Q: A binder for this site has to satisfy two kinds of surface at once. One part of the target is greasy, with Leu11, Ala13, Pro14 and Phe17 along a helix. Nearby sit polar and charged groups: His54, His137, His141 and His145, the arginines Arg61, Arg124, Arg125 and Arg144, and an acid, Glu140. Which side chains belong where? The target is a DinB-like domain-containing protein from Acidobacteriota, and the binder is an 86-residue minibinder.
Target sequence: MRGPIECVHPLCAPVLFTFQHAREDLAHYTEGLSDAQLWATPYGFGSAGFHILHIAGSTERLMQYLQGRELSPAQLEALAAEPAVSAIPRGQLLAELDRSFRDAETIVRALDPATLAEPRSVGRRHLPTTVIGLLTHIAEHTQRHVGQAISAAKLARVLA
Starting binder sequence: DDDDDDDEDYYLYKFYYFFQFFLYYFVYFGVSDDDFSLFLSLFREDLRRFADYAESKGSEAADFLEALLSDDIFEYYLRLFRALRR

The two are predicted to dock like this:
């Protein structure tokens, strides 16, 4: 059984806990879905697959902003492509999520707590925030899309 | 560009919800009063930066954001954190 998040500043721990919770919930609630169910969009709602892909992509992109960087051309292309993706098998999709979370966890664990108040900008509109504000946003964004993915998965099972 | 990662209305809303959710996490893991007070001061600074941005754009959200910066709001959350830990 896993305990609390170890070896990280207490103010950086919540986002790491969110990543671990997301891994567990997304694996649990998508288990046994066919690929068609994973990517189904009943009533026009986003699929469970879409939300998982989006969490992975958004975590990568928001971590670029956290580091004071702009998005790469590949990241912009991947963002633009997200709505059209519909064929990634569950195992590959969850592995992509895990990779995105591991990369983010490495950055978060290396953060100097003295930098948490440093100003940062988000998006092409350059919305003002701070390092701690971005960590907070990443955790909220992940939780919200996990909830949407769980709802989409449950709906897909019922309609099958 | 339709990316909800940088939606400013959404960004505003997330401060409200994350303030509540992070309080629960900090209580559950027994974070010290000093560390929680540090979080509140850092979050207040983040909120102030967004409030300044909203004011610069003439947004009516600026008044709401300024109200959230009051010492009374942050003292309330510090007292709530202490009470929930007991």
């Amino acid at each position: 059984m896993r305990g609390p998040i170890e070896c990280v500043h207490p103010l950086c721990a919540p986002v790491l806990f969110t990543f671990q919770h997301a891994r567990e919930d997304l694996a649990h609630y998508t288990e046994g879905l066919s690929d068609a169910q994973l990517w189904a969009t009943p009533y026009g709602f986003g699929s469970a697959g879409f939300h998982i892909l989006h969490i992975a992509g958004s975590t990568e992109r928001l971590m670029q902003y956290l580091q004071g960087r702009e998005l790469s051309p590949a990241q912009l292309e991947a963002l633009a492509a997200e709505p059209a993706v519909s064929a990634i098998p569950r195992g590959q999709l969850l592995a992509e999520l895990d990779r995105s979370f591991r990369d983010a966890e490495t950055i978060v664990r290396a953060l100097d707590p003295a930098t948490l108040a440093e100003p940062r900008s988000v998006g092409r509109r350059h919305l003002p925030t701070t390092v701690i504000g971005l960590l907070t946003h990443i955790a909220e964004h992940t939780q919200r899309h996990v909830g949407q993915a769980i709802s989409a998965a449950k709906l897909a099972r019922v309609l099958a | 560009d339709d990316d909800d990662d940088d939606d400013e209305d959404y960004y505003l809303y997330k401060f409200y919800y994350f303030f509540q959710f992070f309080l629960y996490y900090f209580v559950y893991f027994g974070v010290s009063d000093d560390d929680f007070s540090l979080f509140l001061s850092l979050f207040r600074e983040d909120l102030r930066r967004f409030a300044d941005y909203a004011e610069s754009k003439g947004s009516e959200a600026a008044d709401f954001l300024e109200a959230l910066l009051s010492d009374d709001i942050f003292e309330y959350y510090l007292r709530l954190f202490r009470a929930l830990r007991r």

A: The starting binder, our first reference, has an acidic loop followed by two helices that face the target. In the loop, Asp4 hydrogen-bonds to target His54, His141 and His145. Along helix 1, Phe22, Tyr25, Phe26 and Phe29 cover the greasy patch, while in helix 2 Leu38 and Phe39 pack on target Leu11 and Asp46 hydrogen-bonds to Thr129 and Thr130. Structures and rankings alike are computed; no measured affinity supports them, so whether any of these designs binds is unknown.

Q: Take D5E/Y10F/L42F/R49Q first. The mutations touch the loop, helix 1 and helix 2. How does the variant fare?

A: It ranks worse in silico, so the reference stays. That happens despite new contacts: Glu5 forms a salt bridge with target Arg61, where Asp5 made only glancing contacts, and Phe42 covers more of the surface around Leu116 than Leu42 did. On the other side, Phe10 loses the hydrogen bond that Tyr10 made to target Arg144, and Gln49 sits more loosely than Arg49 against Pro119. The lost polar contact may matter, but the mutations came together and none can be blamed alone.

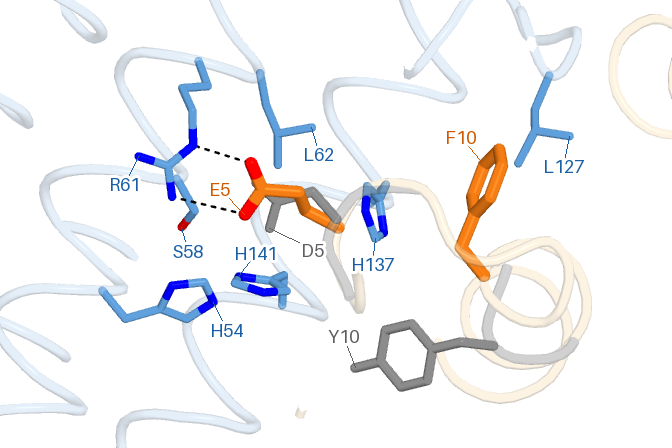
D5E and Y10F near target residues Arg61, Leu62, His137 and His141, with the old side chains in gray, the new ones in orange and the target's in blue. Here and below, any dashes link polar atoms that lie close in one sampled model; the discussion ignores those that don't recur across predictions.

Q: Now D4N/D5Q/L38F/F50V, again on the starting binder?

A: This variant ranks far worse, and the reference is unchanged. Asp4 had been hydrogen-bonded to three target histidines; Asn4 holds no lasting contact. Gln5 gains a hydrogen bond to His145. In helix 2, Phe38 still packs on target Leu11, but Val50 only grazes Pro128, which Phe50 had covered. Losing a negative charge beside histidines is a plausible part of the cost, though the variant doesn't separate it from the smaller side chain at 50.

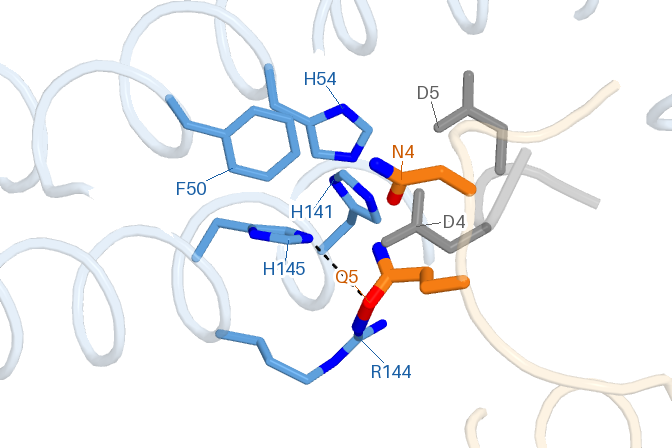
D4N and D5Q near target residues His54, His141, Arg144 and His145, with the old binder laid onto the new pose.

Q: What about D5Y/K14S/F18E/D35Y, which alters the loop, two helix 1 positions and the start of helix 2?

A: It outperforms the reference in silico and replaces it, so all four mutations carry forward. Tyr5 now packs on target Leu62, Val122, Leu127, Leu134 and His137, where Asp5 barely made contact. Glu18 hydrogen-bonds to Thr136 and His137, although it also lies near the like-charged Glu140. Tyr35 covers His9 and Pro10, while Ser14 touches His137 and Glu140 only lightly, less than Lys14 did. An aromatic ring probably suits the largely nonpolar pocket around residue 5 better than an acid, but the gain belongs to the set.

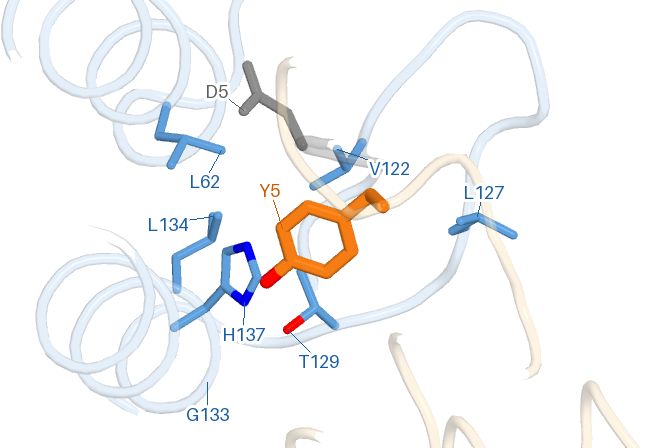
D5Y near target residues Leu62, Val122, Leu127, Leu134 and His137, with the old binder laid onto the new pose.

Q: On this new reference, consider D3N alone, in the loop.

A: The ranking is about level, so the reference keeps Asp3. The aspartate forms a salt bridge with target Arg61, and the uncharged asparagine finds no stable partner. That the predicted ranking hardly moves suggests this salt bridge contributes little here.

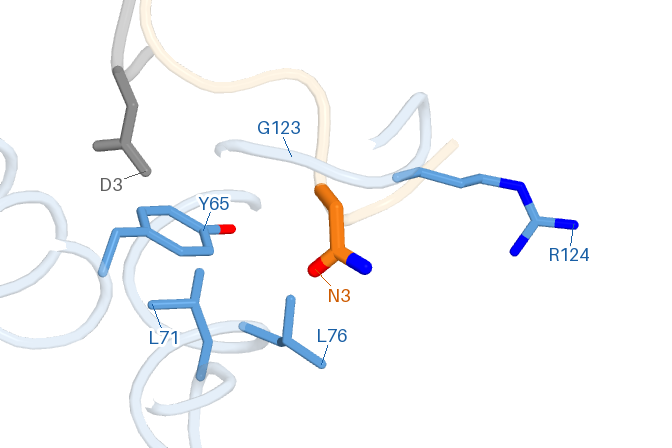
D3N, with target residues Tyr65, Leu71, Leu76, Gly123 and Arg124 drawn and the old binder laid onto the new pose.

Q: And F26Q, in the middle of helix 1?

A: That single mutation ranks far worse, and Phe26 stays. In the reference, Phe26 packs on target Leu11 and Pro14. With Gln26 the binder is no longer placed reliably, so its new contacts can't be read. The likely reason is that a polar amide is a poor replacement for an aromatic ring on a greasy surface.

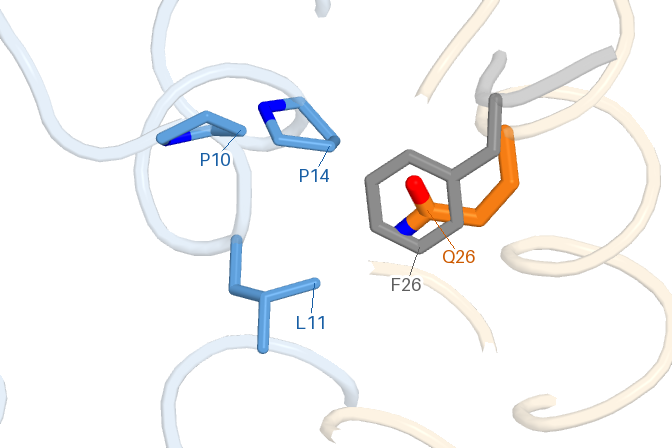
F26Q near target residues Pro10, Leu11 and Pro14.

Q: Next comes D4N/E18M/F29K/F39W, spanning the loop and both helices.

A: It ranks far worse, leaving the reference in place. Asn4 still packs on target His141 but lacks Asp4's hydrogen bond. Met18 keeps its packing on Thr136, His137 and Glu140 without the hydrogen bonds of Glu18. Lys29 retains Phe17 but gives up Gly3 and Pro4, and Trp39 keeps Leu11 and Ile132 while gaining a hydrogen bond to Thr136. Several polar links and some greasy contact disappear together, so the blame can't be divided.

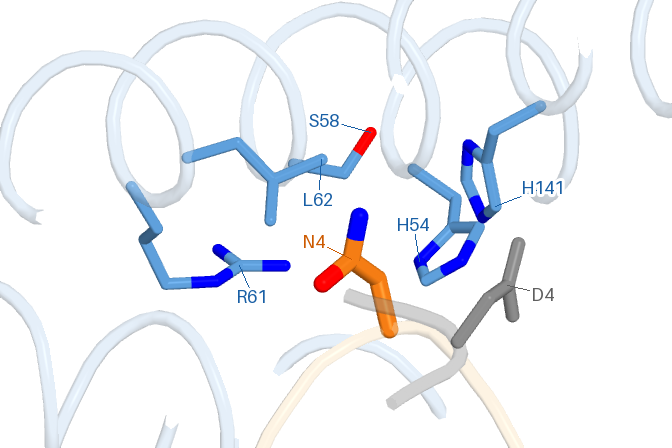
D4N near target residues His54, Ser58, Arg61, Leu62 and His141, with the old binder laid onto the new pose.

Q: How does Y5F/Y25F/Y35H/L38Y do? Two of its mutations remove only a tyrosine hydroxyl.

A: It ranks far worse, and the reference holds. The predicted placement is too uncertain to compare contacts. What is at stake is clear from the reference: Tyr5 in its pocket, Tyr25 hydrogen-bonded to the backbone of target Ile5 and packed on Ala13, Pro14 and Phe17, Tyr35 on His9 and Pro10, and Leu38 on Leu11. Which change does the damage remains open.

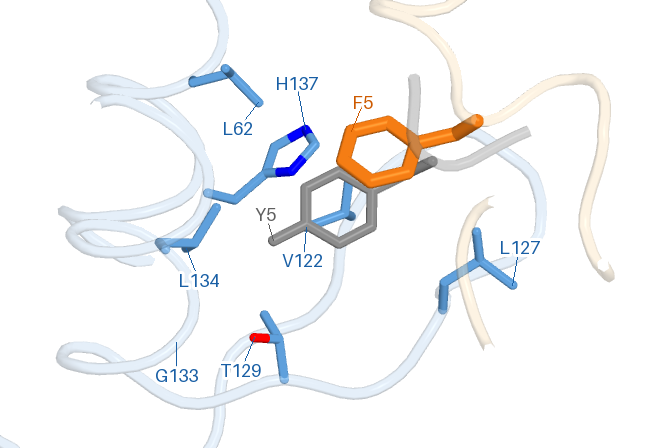
Y5F near target residues Leu62, Val122, Leu127, Leu134 and His137.

Q: Then E18M by itself, facing target Thr136, His137 and Glu140?

A: On its own, it ranks worse, so Glu18 stays. Met18 packs only on Thr136, losing the hydrogen bonds to Thr136 and His137. It also removes the like charge near Glu140, yet that relief doesn't rescue the ranking. The inference is that polar pairing at this spot outweighs the repulsion. Contacts of Asp4 with His141 and of Tyr5 with Val122 vanish too.

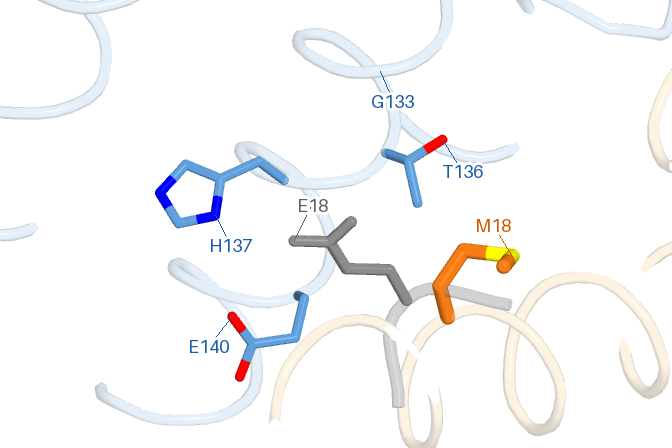
E18M near target residues Gly133, Thr136, His137 and Glu140.

Q: Suppose the acid at 18 is kept but shortened, within E8D/E18D/Y25T/F43I?

A: This variant ranks far worse, and nothing carries forward. Asp18 keeps a hydrogen bond to target His137 but not the one to Thr136, and Asp8 gains a salt bridge with Arg125. Thr25 touches only Pro14, without Tyr25's reach to Ala13 and Phe17 or its hydrogen bond to the Ile5 backbone. Ile43 shifts from Thr136 to Ile132. The small side chain at 25 is a reasonable suspect, but this combination can't prove it.

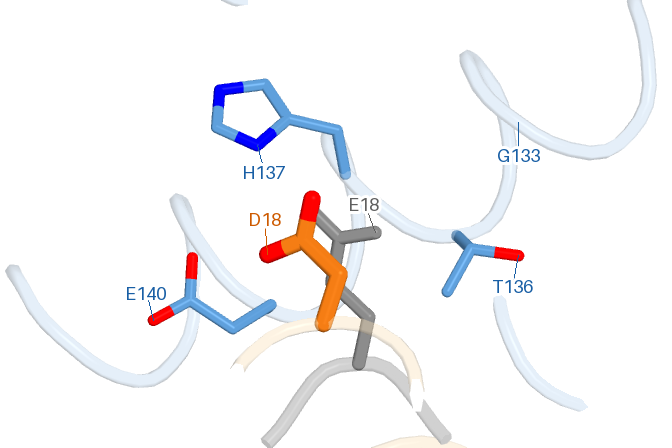
E18D near target residues Gly133, Thr136, His137 and Glu140.

Q: Y11W enlarges an aromatic side chain early in helix 1. What follows?

A: It outperforms the reference in silico and becomes the new one, so Trp11 carries forward. Tyr11 only brushed target Pro128 and Thr129; Trp11 packs on Val122, Leu127, Thr129 and His137. As the only mutation, it can take the credit, probably because its larger aromatic surface fills space that tyrosine left open. Asp46 loses its packing on Thr130, a cost the gain appears to cover.

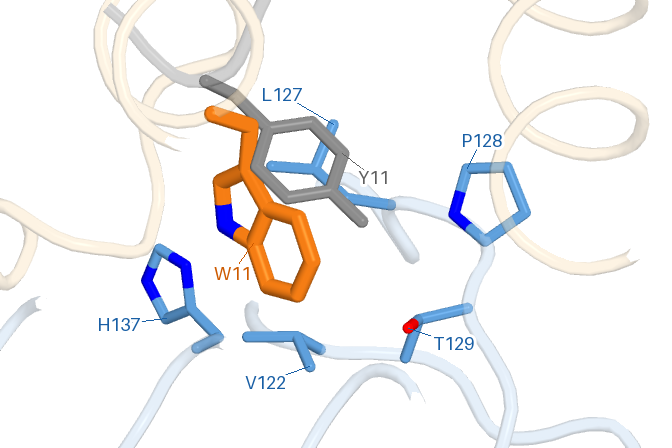
Y11W near target residues Val122, Leu127, Pro128, Thr129 and His137.

Q: With Trp11 in place, try F43M in helix 2.

A: It ranks worse, and Phe43 is retained. Met43 actually spreads further, packing on target Ile132 and Gly133 as well as Thr136, so its own contacts don't explain the result. Elsewhere, Tyr25 loses its hydrogen bond to the Ile5 backbone and Asp46 loses its packing on Gly133, which may contribute.

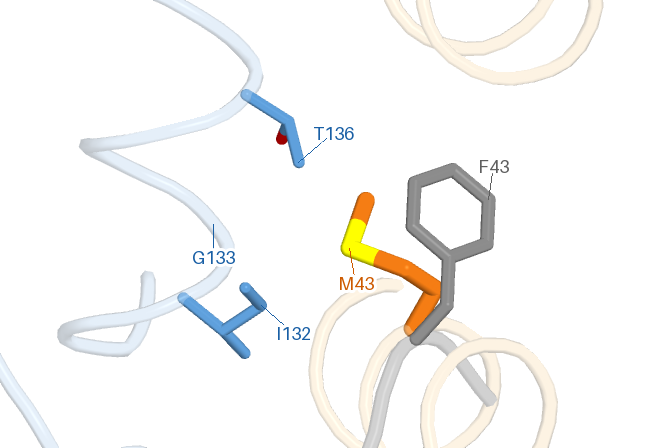
F43M near target residues Ile132, Gly133 and Thr136.

Q: Y25N tests the helix 1 tyrosine alone. Does asparagine serve there?

A: No: it ranks far worse, and Tyr25 stays. Asn25 makes no lasting contact, giving up both the packing on target Ala13, Pro14 and Phe17 and the hydrogen bond to the Ile5 backbone. A small polar side chain presumably can't replace a large aromatic one on this greasy surface.

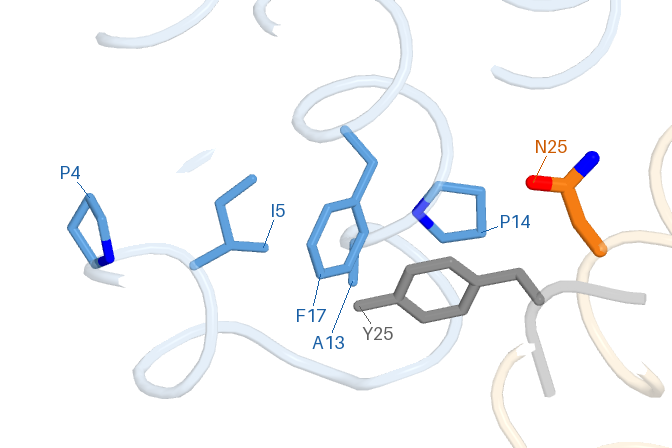
Y25N near target residues Pro4, Ile5, Ala13, Pro14 and Phe17.

Q: Consider D4E/D6F/Y28L/F39V, with two changes in the acidic loop.

A: The variant ranks far worse, so the reference stands. No trustworthy placement emerges, leaving only the old contacts to consider. Asp6 forms a salt bridge with target Arg125 and hydrogen bonds near Arg124; Asp4 bonds to the histidines; Tyr28 packs on Met1; Phe39 covers Leu11, Ile132 and Thr136. Replacing Asp6 with phenylalanine removes a charge that suits arginine, but its share of the loss is unknown.

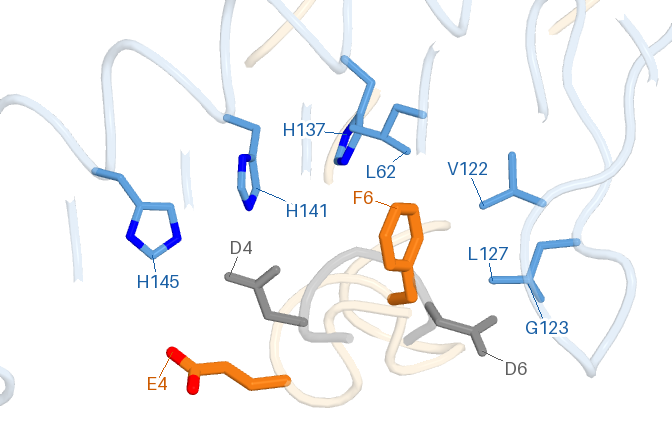
D4E and D6F near target residues Val122, Gly123, His137, His141 and His145.

Q: D3Y/D7S/Y25F/L38A returns to Tyr25 and removes just its hydroxyl, alongside other changes. What happens?

A: It ranks far worse, and the reference is kept. Phe25 still packs on target Ala13, Pro14 and Phe17 but loses the hydrogen bond to the Ile5 backbone. Tyr3 gives up Asp3's salt bridge with Arg61, and Ala38 scarcely reaches Leu11. Less greasy coverage at 38 is one likely factor, inseparable here from the rest.

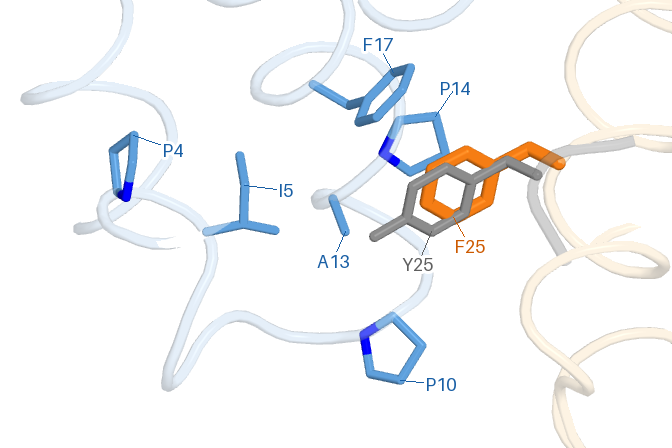
Y25F near target residues Ile5, Pro10, Ala13, Pro14 and Phe17.

Q: And E8G/Y10S/Y25M/F50I, which shrinks or reshapes side chains in both helices?

A: It ranks worse, so the reference is unchanged. Met25 holds target Pro14 and Phe17 but loses Ala13 and the Ile5 backbone hydrogen bond. Ser10 no longer reaches His141 or Arg144, and Ile50 merely skims Pro128. Asp4 gains a salt bridge with Arg61 but loses its hydrogen bond to His141. Reduced aromatic contact may be part of the cost, shared among the mutations.

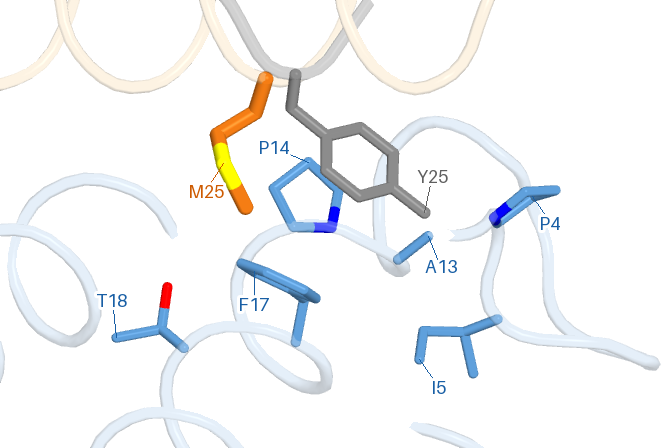
Y25M near target residues Ile5, Ala13, Pro14, Phe17 and Thr18.

Q: Which design stands at the end, and how does it compare with the start?

A: The Y11W variant is the overall best. It ranks far better than the starting binder in silico, and its predicted interface is confident. It carries D5Y, Y11W, K14S, F18E and D35Y.
Final binder sequence: DDDDYDDEDYWLYSFYYEFQFFLYYFVYFGVSDDYFSLFLSLFREDLRRFADYAESKGSEAADFLEALLSDDIFEYYLRLFRALRR

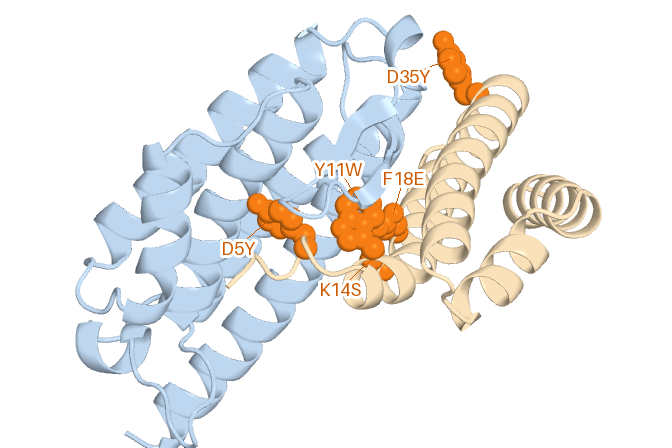
The whole final complex, with the target in pale blue, the binder in pale orange and the side chains that differ from the start as orange spheres.

Q: What, then, does this target want from a binder?

A: The predictions favor a broad aromatic face on helix 1. Phe26 and Tyr25 have the clearest support, since F26Q and Y25N each rank far worse alone. Position 25 seems to want a large ring that also reaches the Ile5 backbone; threonine, phenylalanine and methionine appear only in losing combinations. Trp11 is favored beside target Val122 and Leu127, and Phe43 over methionine, though for less obvious reasons.

Polar groups need matching partners. Glu18 is favored opposite Thr136 and His137, even near Glu140. Asp4 and Asp6 suit the histidines and arginines around them, but their replacements were tested only in combinations. Asp3 looks dispensable as a charge, since D3N ranks level. Tyr5 and Tyr35 arrived in a winning set, so their separate value is unproven. In helix 2, keeping Leu38, Phe39 and Phe50 is the cautious choice, because changes there appear only in losing combinations.

What to avoid, on these predictions, is a polar side chain on the greasy patch, or a greasy one where Glu18 meets its polar partners. New contacts alone are no guarantee: F43M gains some and still ranks worse.